# A nanobody's interface with a PepSY-type protein

The target is a peptidase propeptide and YPEB domain-containing protein from Roseobacteraceae. The site is a helical surface and its adjoining loop, and the binder is a 120-residue nanobody (VHH).

Target sequence: MYFRALAASAFIASPLLADASTRADELLKLIRDNGCQMTTAEADELLPKHNFTMDETRDIARAWAKAGLIEMNDFAGIKLSEKGCQGA

Starting nanobody: EVQLVESGGGLVKPGGSLRLSCAASGFIFSSGISAWFRQAPGKEREFVSAISSRGVTKYADSVKGRFTISRDNAKNSLYLQMNSLRAEDTAVYYCAANEVYLGPDWFDYWGQGTLVTVSS

Predicted starting complex, target first:
Amino acid sequence: MYFRALAASAFIASPLLADASTRADELLKLIRDNGCQMTTAEADELLPKHNFTMDETRDIARAWAKAGLIEMNDFAGIKLSEKGCQGA
Amino acid sequence: EVQLVESGGGLVKPGGSLRLSCAASGFIFSSGISAWFRQAPGKEREFVSAISSRGVTKYADSVKGRFTISRDNAKNSLYLQMNSLRAEDTAVYYCAANEVYLGPDWFDYWGQGTLVTVSS
């Protein structure tokens, strides 16, 4: 029975879960550092500068919208919700 | 999978009216940004109108006062009422959507288009 516990422990240390440099986390930090918002003009400048593609950014923002990390901001760009804006 | 399907295009005389519709599956228009774009033959695609999740609207100057964007949340459908049509409005009209607005180049979901021809 105790041999099964060792296998479960090895599963806990997934490299993906331990890496704080994931692309979504990087984008979240960028927007948090920008006052928890990013206008369309800022996005046109900042996203290419940090090597974010259009497809990647849309996929990340889609996931954030579903997770409640983005609030309604009409045409003023991305605005993080209170949940999304809170620091880790 | 997200699908956007436009309908309502056709042939109309100058000064006439058409109403375009876009039905969505896999995307809820009231949860994001939705828009109409158009592309005339041999030209680049251009922005026509957009509506936000809260119902705030935006129009290209060339259509302001003649076109009205609207949304029916119960039917999950986007509309474009086009009045006082002109020959320069001739184009394929596209429904587009995204969860957030980052500008006209940042729409992820697109329909196949519906042709509007304004001719005598």

Nothing here has been assayed: all structures and effects on binding are a model's predictions. Numbering is sequential along each chain and follows no antibody scheme.

At the start, the nanobody's first two binding loops, CDR1 and CDR2, gather around target loop residues M72, D74 and F75. Its third, CDR3, reaches across the helices, meeting both nonpolar side chains and the target's R58 and R62. Each design makes replacements in the template, the best sequence so far, and is compared with it. Only improvements are carried forward.

## The target loop and the neighbouring helices

With V56I in CDR2, the binder's predicted hold on the target is essentially unchanged. Valine rests against target D74 and F75, and isoleucine does the same, its extra carbon finding no new partner. Elsewhere, binder Y101 loses contact with target T40. The template keeps valine.

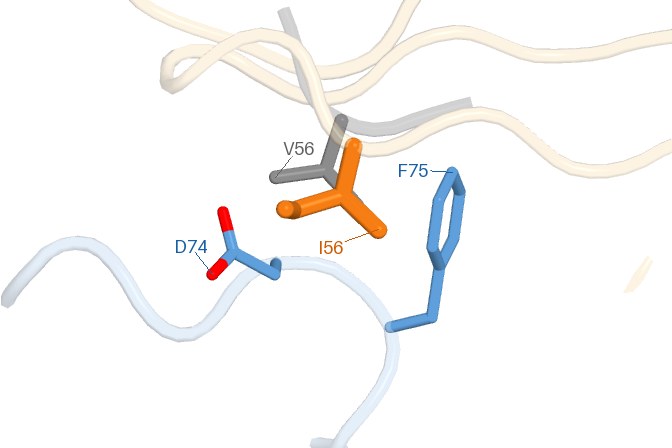
V56I beside target D74 and F75, with the old side chain in gray, the new one in orange and target residues in blue. Throughout, dashed lines are the polar contacts of just the one model drawn; only those that persist from model to model count as bonds in the text.

Variant D108K, in CDR3, is predicted to preserve affinity. The aspartate forms salt bridges with target R58 and R62 but sits near the like charge of target D55. Lysine gives up those bridges, pairs with D55 and still lies against R58. Because this patch offers both charges, the reversal probably trades one attraction for another. D108 stays.

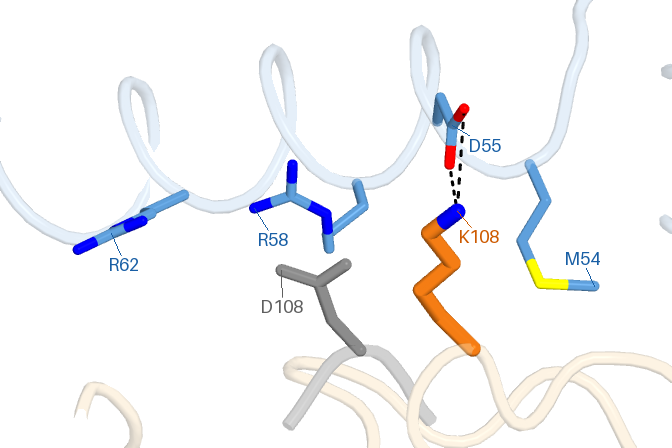
D108K among target M54, D55, R58 and R62.

With L102H in CDR3, modelled binding goes down. Leucine makes a hydrophobic contact with target I78, whereas the histidine variant cannot be placed on the target with confidence. A polar ring plausibly suits this nonpolar spot less well, though there are no reliable new contacts to confirm it.

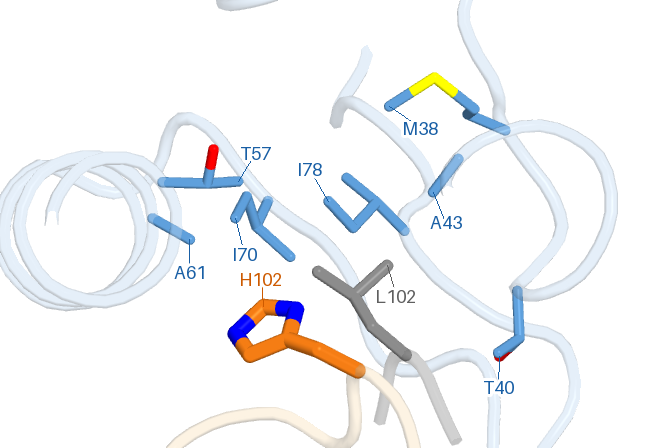
L102H with nearby target residues, including T40, T57, I70 and I78.

With N98W/E99G/D108Q in CDR3, the computed hold stays about the same. Glycine removes the salt bridge from binder E99 to target R62, and glutamine exchanges the bridges of D108 for a hydrogen bond to R62. Tryptophan settles against that arginine, where asparagine only grazed target R58. Binder Y101 shifts from target F75 toward M38, T39 and A43, and binder L102 leaves target I78. Gains and losses may cancel, and none of the replacements is kept.

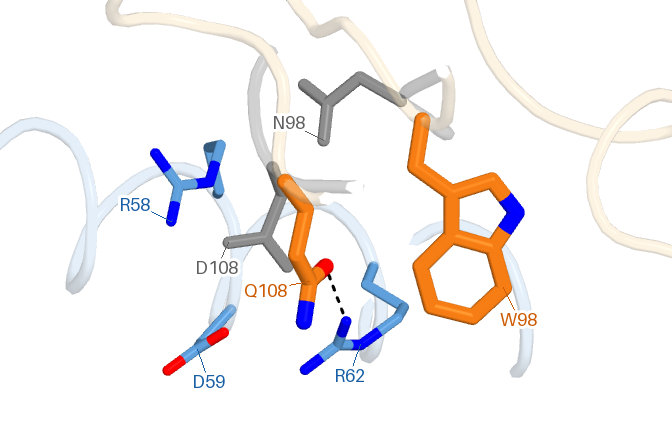
D108Q and N98W near target R58, D59 and R62.

## Nonpolar contacts around target F75 and I78

Variant I33P, in CDR1, is predicted to lower affinity. Isoleucine lies against the ring of target F75, and with proline no dependable bound arrangement emerges. Proline restricts the backbone and removes its amide hydrogen, so the cost may come from altered loop shape as well as lost packing.

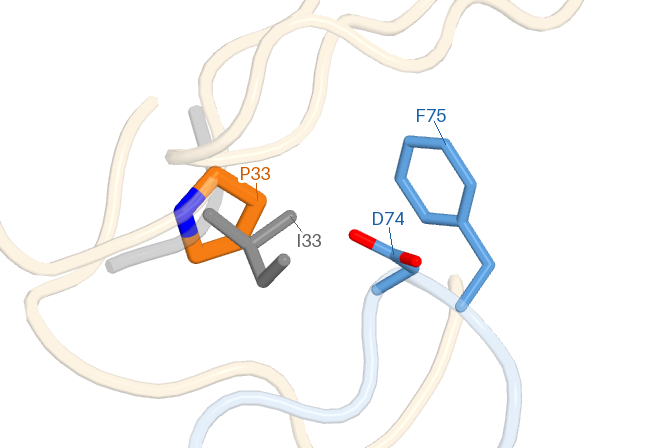
I33P next to target D74 and F75.

With N98D/Y101M/L102R, predicted binding goes down sharply. In the template, binder Y101 touches target T40 and F75, L102 meets target I78, and N98 scarcely reaches the surface. The variant's position is uncertain. Losing an aromatic ring and putting a charge at a hydrophobic contact could both hurt, but their effects cannot be separated from each other or from N98D.

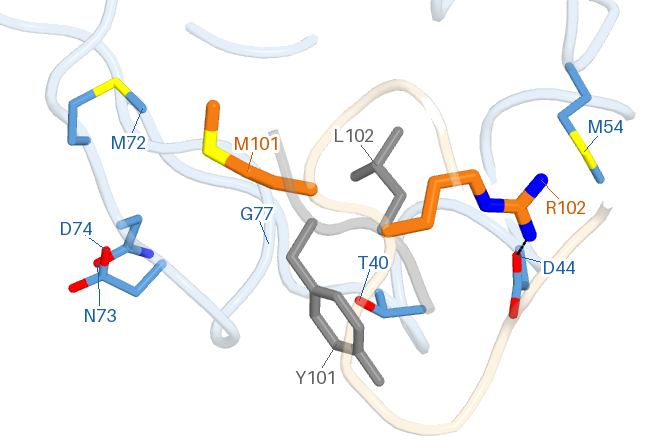
Y101M and L102R with target residues including T40, D44, M54 and D74.

## CDR3 along the helical face

With W106Y, the binder's expected hold is about the same. Tryptophan hydrogen-bonds to target D44 and covers target L47, M54 and T57. Tyrosine retains only M54 and T57, and binder V100 loses touch with target I78. A smaller aromatic ring seems sufficient, which suggests that the D44 bond is dispensable. The template is unchanged.

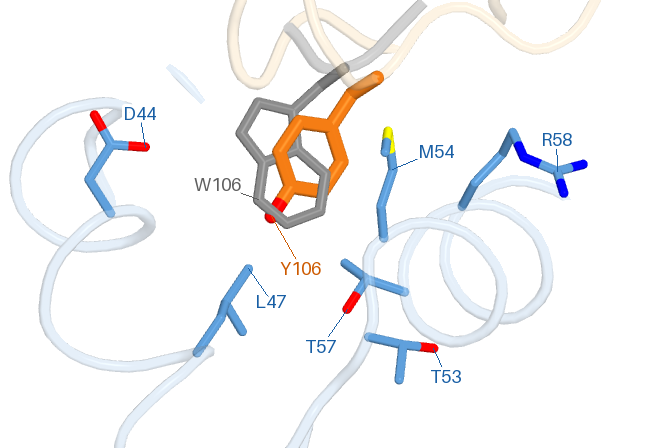
W106Y with target residues including D44, L47, M54 and T57.

Variant E99K is computed to be affinity-lowering. Glutamate lies against target R62 and A65 and forms a salt bridge with the arginine. The lysine variant yields no trustworthy complex, perhaps because it sets one positive charge against another. The earlier design containing E99G lost this bridge without a net penalty, but it added no positive charge and brought other contacts to R62.

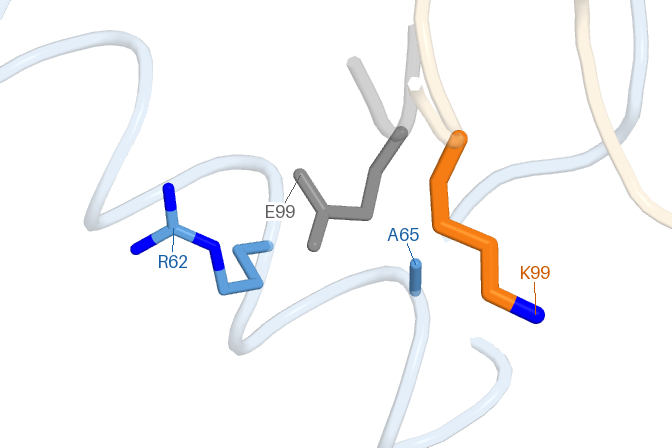
E99K beside target R62 and A65.

With W106Y/D108Y, predicted binding goes up, and this design becomes the template. Binder Y106 covers target L47, M54 and T57, while Y108 lies against target R58 without the former salt bridges. Binder Y101 also gains a backbone-to-backbone hydrogen bond with target G77.

Since W106Y alone is neutral, the comparison points to D108Y, at least when Y106 is present. A tyrosine ring can pack along an arginine side chain and carries no charge to repel target D55. That may explain why it can outperform an apparently well-paired aspartate.

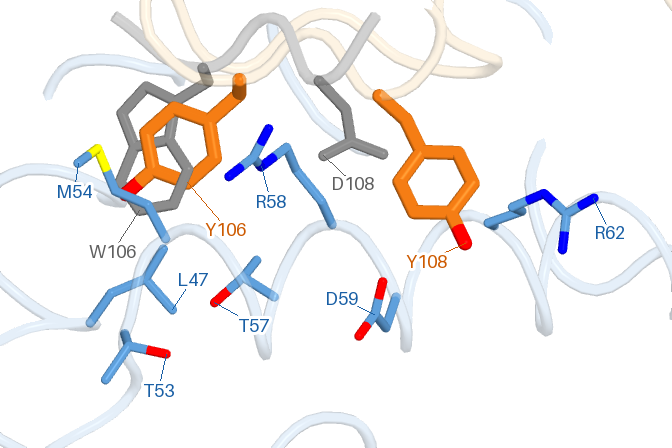
W106Y/D108Y with target residues including L47, M54, T57, R58 and R62.

## CDR2 and the middle of CDR3

With S52D/Y101L, the modelled hold loosens greatly. In the template, S52 in CDR2 hydrogen-bonds to target D74 and touches target F75, while binder Y101 contacts target T40, F75 and G77. The variant has no reliable placement. An aspartate would be expected to repel D74, and leucine lacks tyrosine's broad, flat face, so either replacement could be responsible.

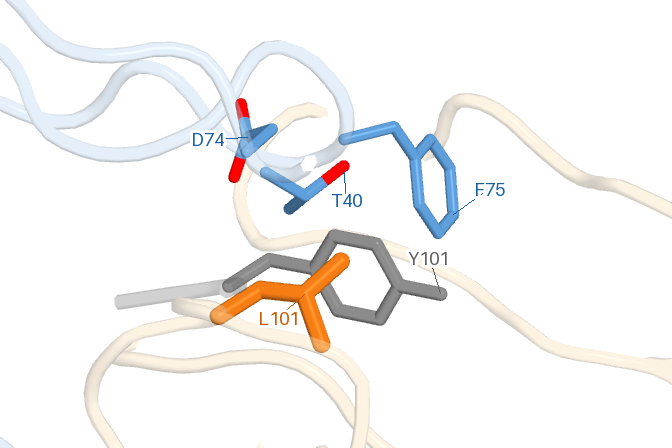
Y101L near target T40, D74 and F75.

Variant Y101L/D105I/F107E is predicted to lower affinity. Besides changing Y101 again, it alters binder D105, which only brushes target M54, and F107, whose backbone hydrogen-bonds to target R58. The new contacts cannot be established. Glutamate could in principle make the same backbone bond, but exchanging phenylalanine for a charge may reshape the loop. Y101L appears in both this design and the previous one, though never alone, so its share is unknown.

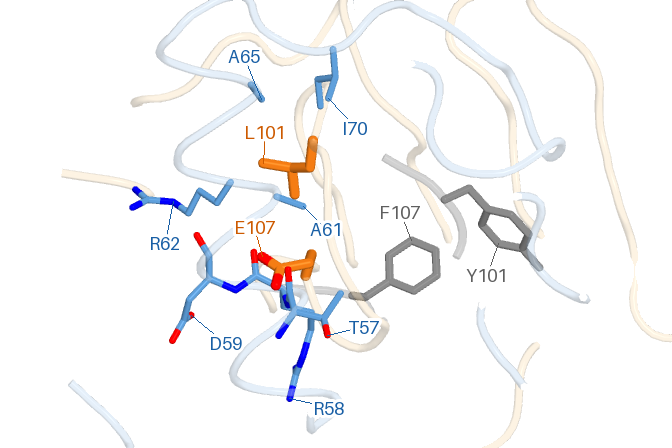
Y101L and F107E, with the variant laid onto the template's pose, near target residues including R58, A61, R62 and I70.

With S53R/V56K/L102I, computed binding goes up, and all three replacements enter the template. In CDR2, R53 keeps serine's contact with target M72, and K56 keeps valine's with target D74 and F75. I102 still meets target I78, but also reaches target T57 and hydrogen-bonds through its backbone to target T40. Binder N98 gains contact with target R62, while binder I33, V100 and Y101 lose target D74, I78 and T40, respectively.

Isoleucine's branching may fit this surface better, and extra positive charge may suit the nearby D74, although neither new basic residue forms a salt bridge. The credit belongs to the set.

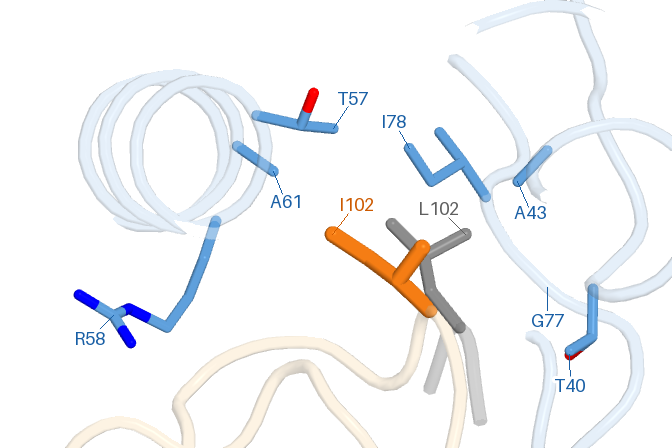
L102I among target residues including T40, T57, A61 and I78.

With S52T/I102G/D105S, the predicted hold loosens markedly, and no convincing complex remains. Glycine removes the side chain that met target T57 and I78 and makes CDR3 more flexible. Threonine adds a methyl group where binder S52 bonds to target D74, and serine shortens binder D105, which now rests on target M54. Lost packing and crowding are both plausible causes.

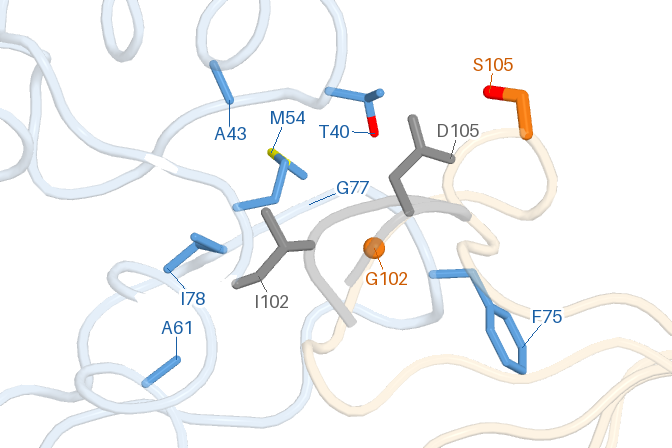
I102G and D105S with target residues including T40, M54 and I78.

## The surroundings of target F75 and R62

Variant I33L/S52H is predicted to be strongly affinity-lowering. Yet leucine still touches target F75, and histidine keeps serine's partners, including the hydrogen bond to target D74, while adding target M72. The contacts do not explain the drop. Strain from fitting a ring into a serine's place is one possibility, and a longer list of neighbours need not mean a better design.

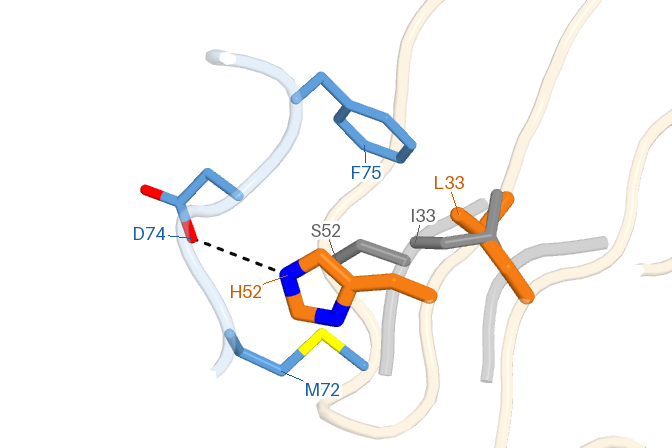
S52H and I33L beside target M72, D74 and F75.

With Y101F/Y108D, expected binding falls steeply. Phenylalanine keeps the contact with target F75 but lacks tyrosine's hydroxyl. Aspartate restores salt bridges to target R58 and R62 in place of a ring lying against both. Binder N98 also loses target R62, and binder I102 loses target T57. This agrees with the earlier preference for Y108, although the missing hydroxyl at 101 may contribute.

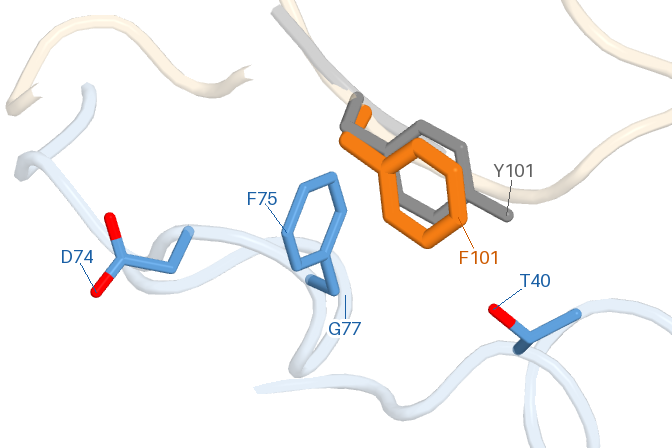
Y101F near target T40, D74, F75 and G77.

With A50L/N98Y, the computed hold becomes much looser. Binder Y98 keeps asparagine's contact with target R62 and adds packing on target R58 and a hydrogen bond to its backbone. In CDR2, however, leucine loses alanine's contact with target F75. Binder S52 and K56 stop packing against target D74, and binder V100 leaves target A61. One or both larger side chains may push the surfaces out of register.

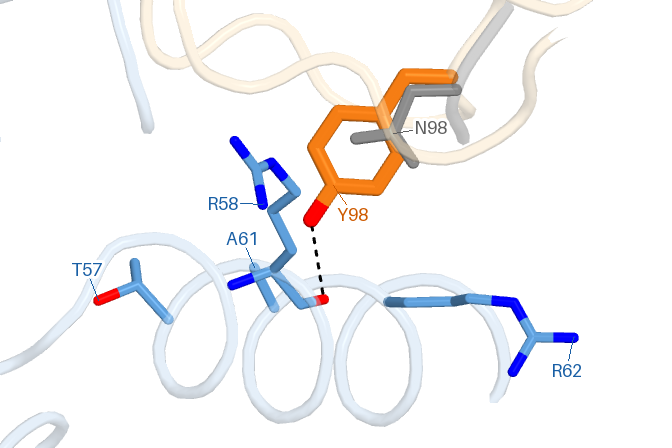
N98Y beside target T57, R58, A61 and R62.

Variant I51L/R54Y/E99D is modelled as sharply affinity-lowering. Binder position 51 only skims target F75 with either residue. Tyrosine at 54 stays against target M72 but loses arginine's hydrogen bond to that residue's backbone. Aspartate at 99 keeps the charge but loses glutamate's salt bridge to target R62, presumably because it is one carbon shorter. Binder N98 and I102 also let go of target R62 and T57, respectively, so the cost may be spread over several places.

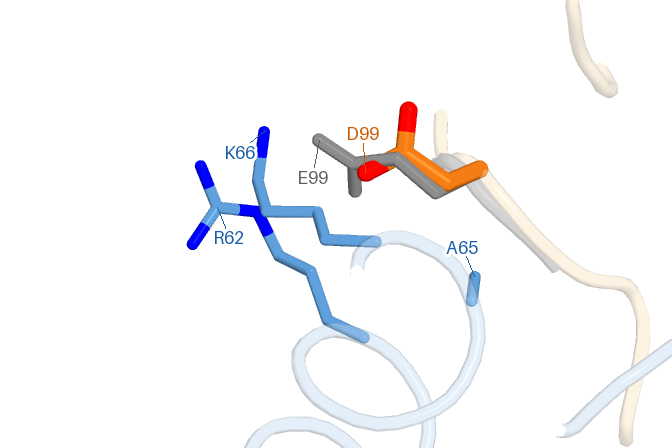
E99D near target R62, A65 and K66.

## CDR1 and the wider interface

With G32Y, predicted binding goes up substantially, and the replacement is kept. Neither glycine nor tyrosine makes a lasting contact with the target, and the only added contact is between binder Y109 and target R62. That hardly explains so large a gain. Replacing a flexible glycine may steady CDR1 or support the neighbouring loops, but this remains an inference.

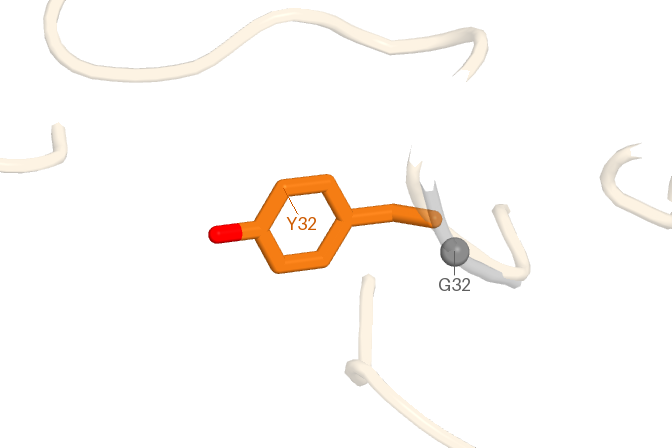
G32Y, with no target residue close enough to be drawn.

This is the best design overall. It carries G32Y/S53R/V56K/L102I/W106Y/D108Y, has a confidently modelled interface and is predicted to bind far better than the starting nanobody.

Final nanobody: EVQLVESGGGLVKPGGSLRLSCAASGFIFSSYISAWFRQAPGKEREFVSAISRRGKTKYADSVKGRFTISRDNAKNSLYLQMNSLRAEDTAVYYCAANEVYIGPDYFYYWGQGTLVTVSS

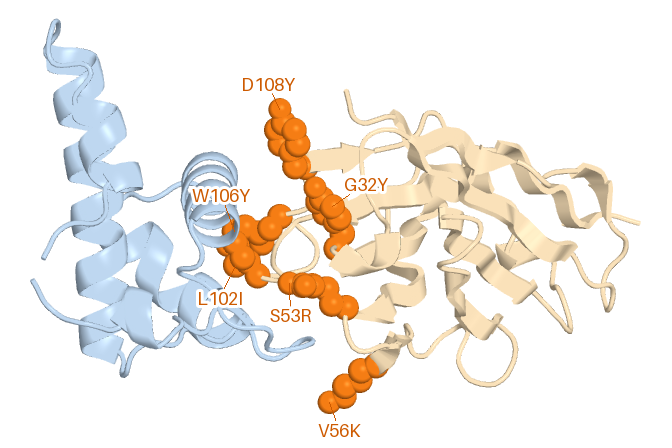
The whole final complex, with the target in pale blue, the binder in pale orange and side chains that differ from the start as orange spheres.

## What the loop and helices want from a binder

At the target loop, the predictions favor small residues at binder positions 50 and 52: alanine against target F75 and serine hydrogen-bonded to target D74. Around them, binder K56, K58 and Y101 pack against F75, binder R53 and R54 meet target M72, and R54 pairs with D74.

On the helical side, they favor branched hydrophobic residues, with binder V100 against target A61 and I70, and I102 against target T57 and I78. An aromatic residue at binder position 106 covers target L47, M54 and T57. The target's R58 and R62 are best served by tyrosine at binder position 108, with binder E99 and Y109 also engaging R62. Away from direct contact, tyrosine is strongly preferred to glycine at binder position 32.

The clearest things to avoid in the binder are proline at 33, lysine at 99 and histidine at 102, each tested alone. With less certainty about individual causes, the predictions also disfavor combinations that enlarge positions 50 or 52, replace Y101, shorten E99 to aspartate, or put glycine or arginine at 102.